Editing a nanobody against a DUF2384 domain

A tryptophan on a helix stood out in this binding site, the only aromatic residue among prolines, alanines, leucines and scattered polar groups. The target was a DUF2384 domain-containing protein from an Acidimicrobiia bacterium, and the binder was a nanobody. All structures and binding effects here were computed and would need experiments to confirm them.

Target sequence: MTTIRSLLDDVCAGGVLTVGDLAQVTRTSRREVLRWRYRSDTVRREVEKRLLELRAVVDLARQAMPDRPARTWLRSPQPELKGQRPLDAVSEGSAYLVIDLLQALVAAATETAAD

Starting nanobody: QVQLQESGGGLVMTGGSLRLSCAVSGRTSGLLSVAWFRQAPGKEREFVSGMGLLFGSTYSADSVKDRFTISRDKTKNTVYLQMNSLKPEDTAVYYCAASSYPPLFWNIRPEDYDYWGQGTQVTVSS

The two are predicted to dock like this:
Amino acid sequence: MTTIRSLLDDVCAGGVLTVGDLAQVTRTSRREVLRWRYRSDTVRREVEKRLLELRAVVDLARQAMPDRPARTWLRSPQPELKGQRPLDAVSEGSAYLVIDLLQALVAAATETAAD
Amino acid sequence: QVQLQESGGGLVMTGGSLRLSCAVSGRTSGLLSVAWFRQAPGKEREFVSGMGLLFGSTYSADSVKDRFTISRDKTKNTVYLQMNSLKPEDTAVYYCAASSYPPLFWNIRPEDYDYWGQGTQVTVSS
């Protein structure tokens, strides 16, 4: 069973995302993000959906690369996202594109080259 | 273990061209990115141009993006840096580097790369 507290812990794993990042992606404030641990009843369904999407993104990014590169990658324009930053894509409702890209990267990292 | 071997460096006059090669050998499965860095005397190693091995996307530092082109020949497992319109400030030792995680496209640091060649000298004279 997923609680809001455990979801926030997962999303912030490895220091990949900050409170400021969560506020930006969920379109709330740093103050509201900090309150969610004590007032989980105030977390709207749309915010919870974004947090679930962010957990998937962070988990995949941490599978694909170490934590410092993962922080940079998530904030950098990606050619495969038509120049959009991954965190901006998630904020705009396009998390599925980021997840698909990361899944392809994880799969490629584990492939054996044919030669 | 991945091994990188640069070649193609040398002396060239201002305005000239050189093509550097980076032969990649060893256990190359799982590599996702390759980049060229350079280091002039007394300076830190700086990013020049890089590419992602899965999707083929490339990018270059602003100071060289109109003059240098990175490319790859999959059949030879070799990455190239075509350098045109060379200037004296391009004088440096050029290094090939590779990593098992994707290219970052921003804020690229030598620490982001796991494997390095020994370097090849490029000297651009007036």

Numbering ran sequentially along each chain, without an antibody scheme. The nanobody's CDR3 covered the tryptophan, W73, and its surroundings, while CDR2 lay near target E80 and L101, and CDR1 reached target T112. Every edit was made in the binder, and each variant was compared with the current lead, initially the starting design.

The first variant combined S to T at position 57, Y to G at position 101 and L to F at position 104, and was predicted to bind much worse. In CDR2, S57 had hydrogen-bonded to target E80. In CDR3, Y101 had rested on target M65 and P66, and L104 on target P69, T72 and W73. The variant had no reliable pose, so its new contacts were unknown and no single edit could be blamed.

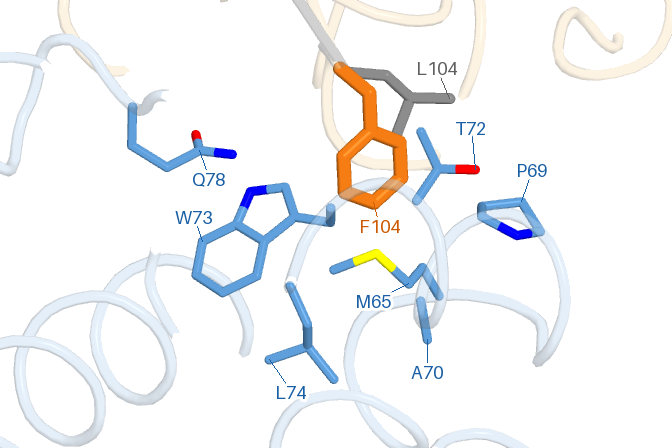
L to F at position 104 near target P69, T72 and W73, laid onto the earlier pose, with the old side chain gray, the new one orange and target residues blue. Only one of the repeated predictions is pictured each time, with dashes for its possible hydrogen bonds; some don't hold up in repeat predictions, and the text doesn't count them.

With P to Y at position 102, P to M at position 103 and R to W at position 109, all in CDR3, computed binding went down sharply. P102 had sat against target M65 and L105, P103 had grazed target W73, and R109 had lain against target R68 despite their like charges. No dependable pose emerged. Losing both prolines may have loosened the loop, outweighing any relief from charge repulsion.

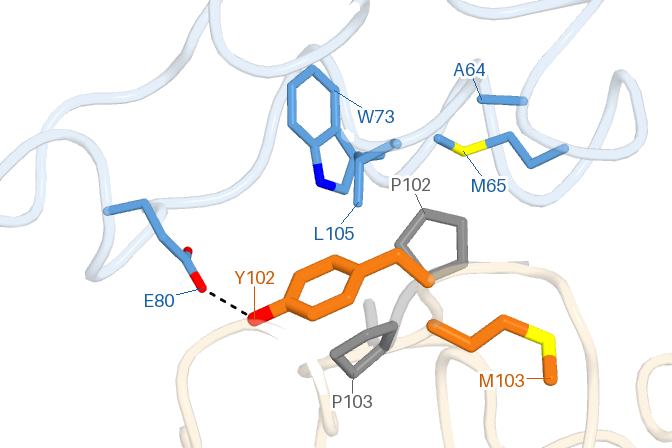
P to Y at position 102 and P to M at position 103, with target M65, W73 and L105.

Alone, P to G at position 102 was predicted to destabilize the complex greatly, and the binder's placement became uncertain. Proline restrains the backbone and offers a nonpolar ring, which here met target M65 and L105. Glycine does neither, so both loop shape and packing probably suffered.

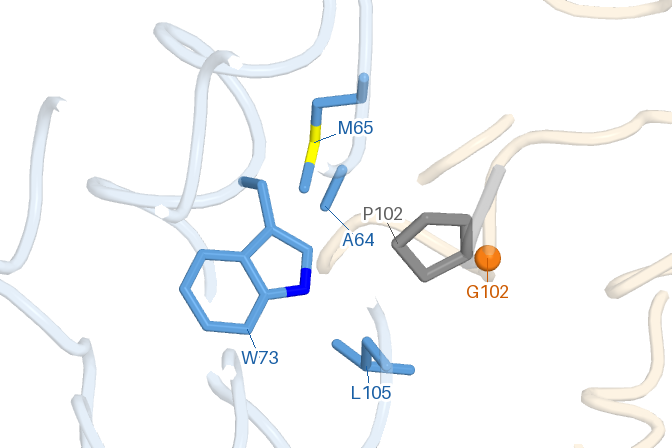
P to G at position 102, laid onto the earlier pose near target M65, W73 and L105.

A variant carrying S to T at position 29, S to R at position 100 and L to Y at position 104 was predicted to bind more weakly. S29 in CDR1 had touched target T112, and S100 in CDR3 had brushed target A64 and A109. With no trustworthy pose, the cause stayed open, though arginine or tyrosine could have crowded spaces that suited serine and leucine.

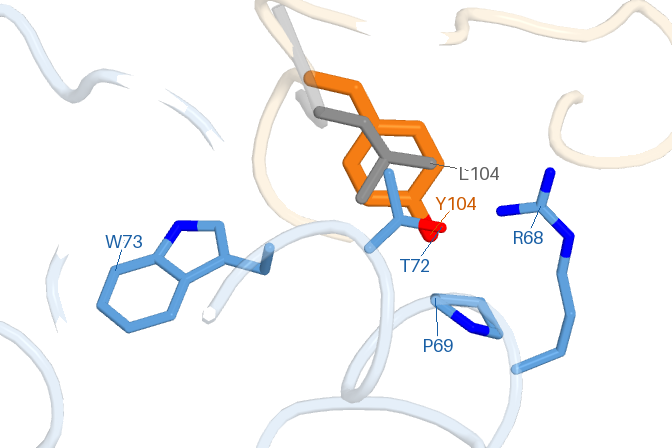
L to Y at position 104, with target R68, P69, T72 and W73.

Changing Y to Q at position 101 sent computed binding far down and left the pose unresolved. The tyrosine ring had covered target M65 and P66, and a flexible, polar glutamine was presumably a poor partner for that nonpolar surface.

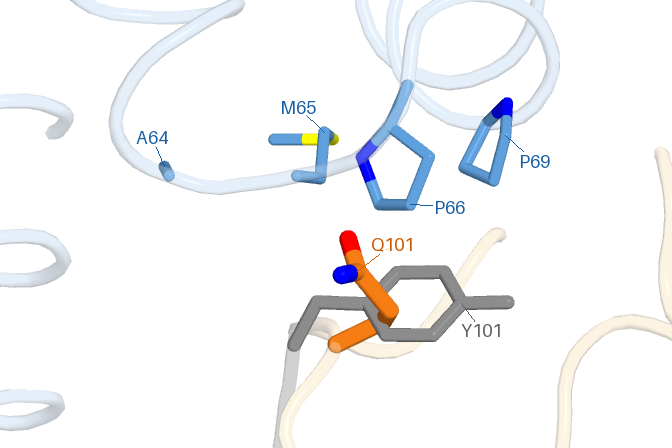
Y to Q at position 101, laid onto the earlier pose near target M65, P66 and P69.

Together, L to F at position 104, F to W at position 105 and R to K at position 109 were predicted to bind far worse. The binder's F105 had lain along target Q78 and P79, next to L104 on target W73. No convincing pose remained. Lysine kept the positive charge, so enlarging the adjacent nonpolar side chains was a plausible, untested cause.

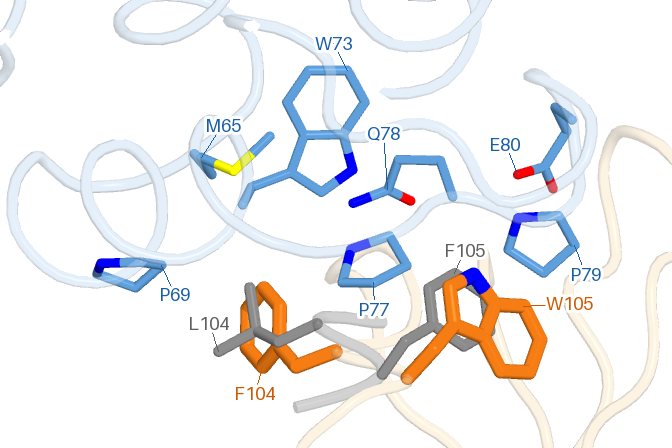
L to F at position 104 and F to W at position 105, with target W73, Q78 and P79.

For S to N at position 29, computed binding was essentially unchanged. Asparagine kept the contact with target T112 and added a hydrogen bond to target D115, perhaps worth little at an edge where water competes. The starting design remained the current lead.

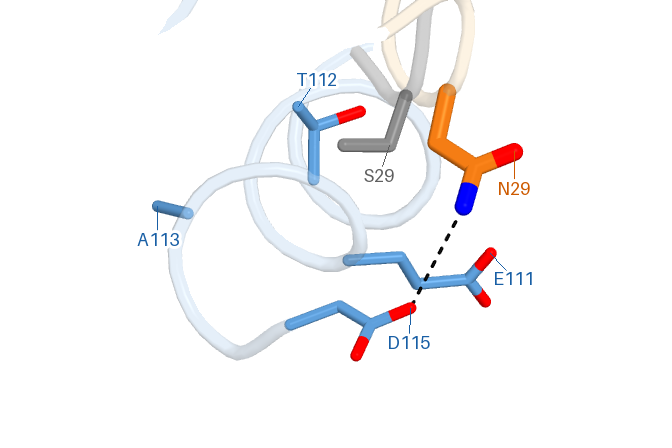
S to N at position 29, with target T112 and D115.

The combination of T to A at position 28, F to I at position 55 and Y to R at position 101 was predicted to destabilize the complex severely. T28 in CDR1 had made no lasting contact, whereas F55 in CDR2 had pressed against target E80 and L101. The pose was undetermined. Losing that ring, or placing a charge beside target M65, could each have contributed.

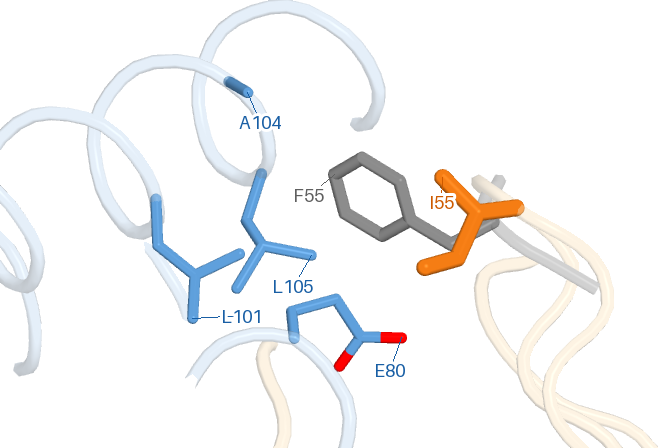
F to I at position 55, laid onto the earlier pose near target E80, L101 and L105.

Next came W to G at position 106 in CDR3, which was predicted to bind much more tightly. Tryptophan had leaned on target P77, while glycine only skimmed target T72 and S76. These contacts did not explain the gain, but removing bulk or freeing the backbone may have let the loop settle. This variant became the current lead.

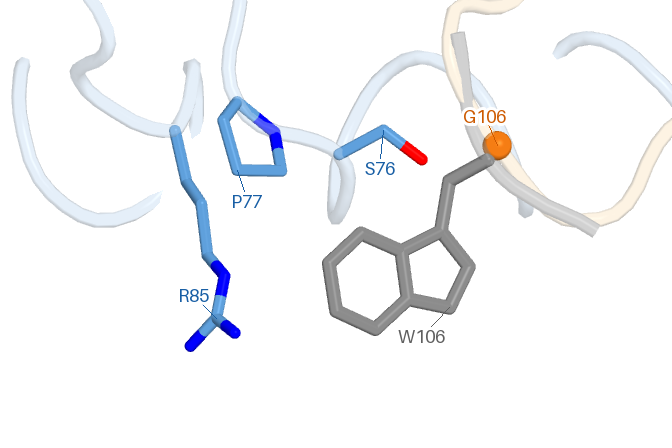
W to G at position 106, with target S76, P77 and R85.

Adding V to M at position 34, F to Y at position 55 and Y to T at position 101 was predicted to stabilize the complex substantially. Position 34 in CDR1 had no persistent target contact before or after. Y55 kept the ring's contacts with target E80 and L101. T101 met target P69 in place of M65 and P66, and the backbone of binder L104 gained a hydrogen bond to target Q78. A compact threonine may have let CDR3 reseat in a way glutamine had not, though the background differed and no edit was isolated. All three were carried into the current lead.

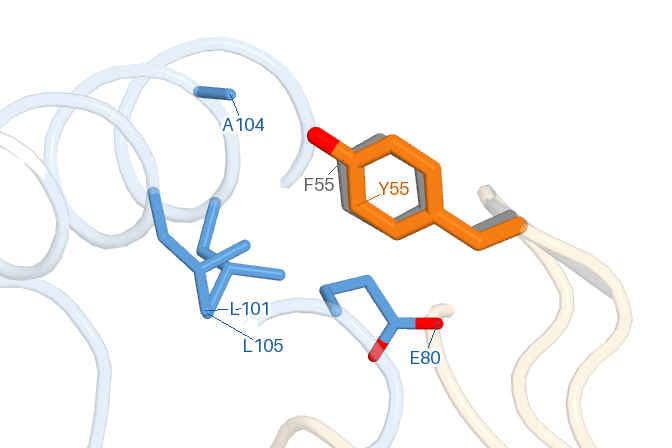
F to Y at position 55, with target E80, L101, A104 and L105.

On that background, L to E at position 32 in CDR1 was predicted to bind much more weakly, with no settled pose. Leucine had covered target A108 and A109. Their methyl groups offer nothing to a carboxylate, so burying the charge was probably costly.

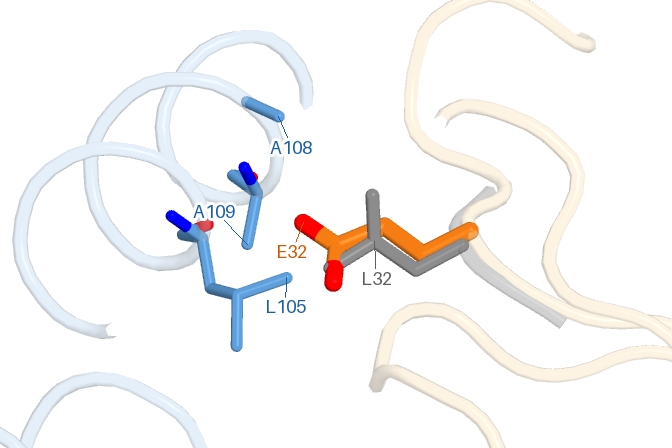
L to E at position 32, laid onto the earlier pose near target L105, A108 and A109.

Computed binding fell steeply with R to M at position 27, Y to W at position 55 and P to F at position 102. R27 in CDR1 had not engaged the target consistently, and the variant could not be placed with confidence. Tryptophan may have been too large beside target E80 and L101, but losing P102 had already been damaging by itself.

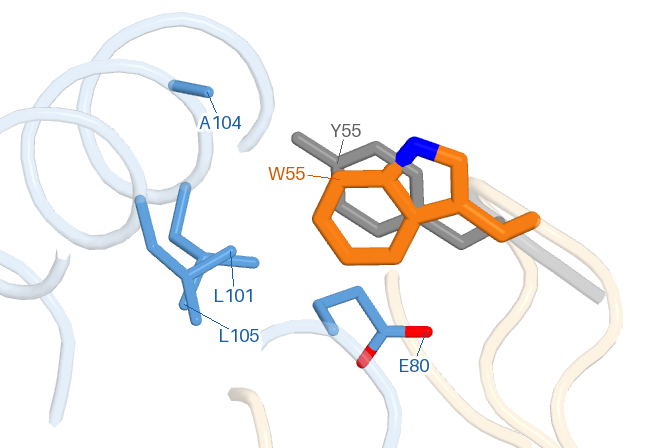
Y to W at position 55, laid onto the earlier pose near target E80, L101 and L105.

Another variant joined L to W at position 32, Y to F at position 55 and S to A at position 100, and was predicted to bind far worse, without a credible pose. Phenylalanine at 55 had served in earlier leads, and S100 made only glancing contact. Suspicion therefore fell on tryptophan crowding target A108 and A109, although it was not tested alone.

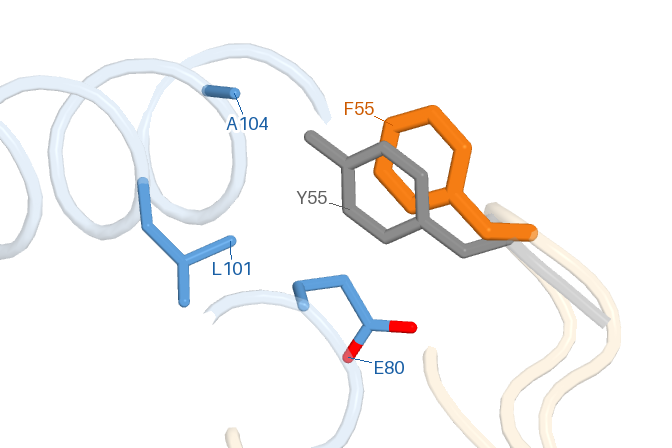
Y to F at position 55, laid onto the earlier pose near target E80, L101 and A104.

The edit G to D at position 30 in CDR1 was predicted to destabilize the complex markedly and gave no firm pose. Glycine had passed lightly over target A108, A109 and T112. Aspartate may have lacked room there, been repelled by nearby target E111, or disturbed the backbone.

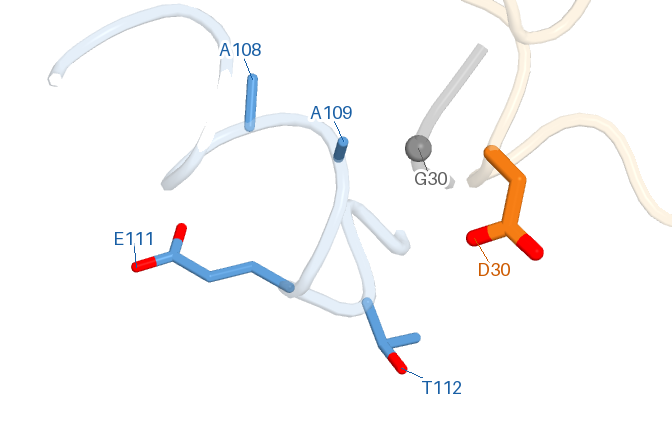
G to D at position 30, with target A108, A109, E111 and T112.

With S to L at position 29, computed binding dropped a long way and the pose became unreliable. In the current lead, serine only brushed target T112, too little to explain the loss. Since asparagine had been tolerated earlier, this position may prefer a modest polar side chain.

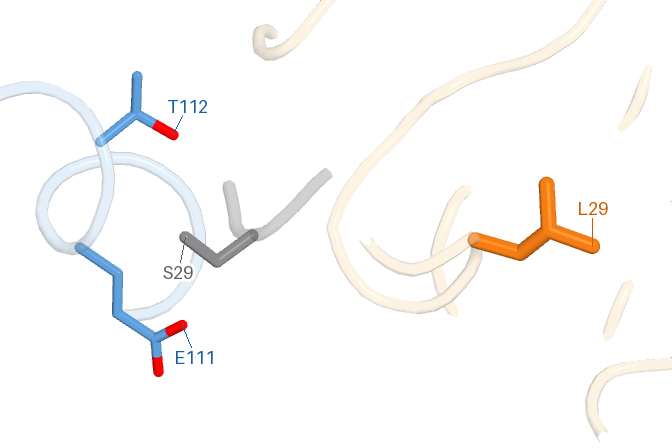
S to L at position 29, laid onto the earlier pose near target E111 and T112.

The best design overall carried M34, Y55, T101 and G106. It had a confidently modelled interface and was predicted to bind far better than the start.

Final nanobody: QVQLQESGGGLVMTGGSLRLSCAVSGRTSGLLSMAWFRQAPGKEREFVSGMGLLYGSTYSADSVKDRFTISRDKTKNTVYLQMNSLKPEDTAVYYCAASSTPPLFGNIRPEDYDYWGQGTQVTVSS

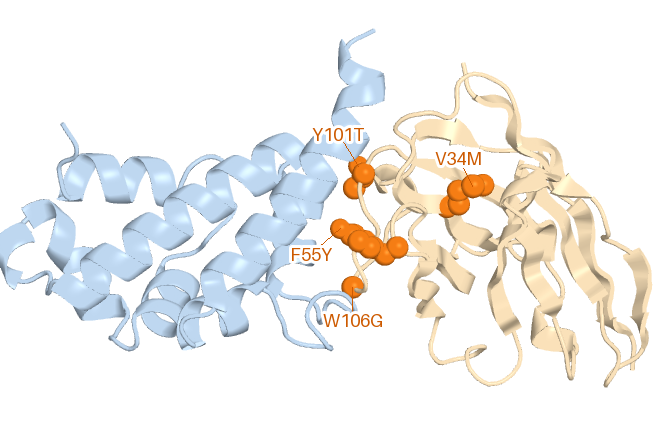
The whole final complex, with the target pale blue, the binder pale orange and side chains that differ from the start as orange spheres.

The predictions favored a compact, largely nonpolar CDR3: proline at 102 against target M65 and L105, leucine at 104 against target P69, T72 and W73, phenylalanine at 105 on target P79, and glycine rather than tryptophan at 106. Threonine at 101 and tyrosine at 55, the latter beside target E80 and L101, were favored only as part of a group. Binder L32 and L54 covered the target helix around A108. Polar anchors came from binder S57 to target E80, from the binder's backbone at 104 to target Q78, and from binder D112 and the backbone of N107 to target R68. The predictions argued against acidic residues at 30 and 32, leucine at 29, glutamine at 101 and losing proline at 102, and more tentatively against larger rings at 32, 55, 104 and 105.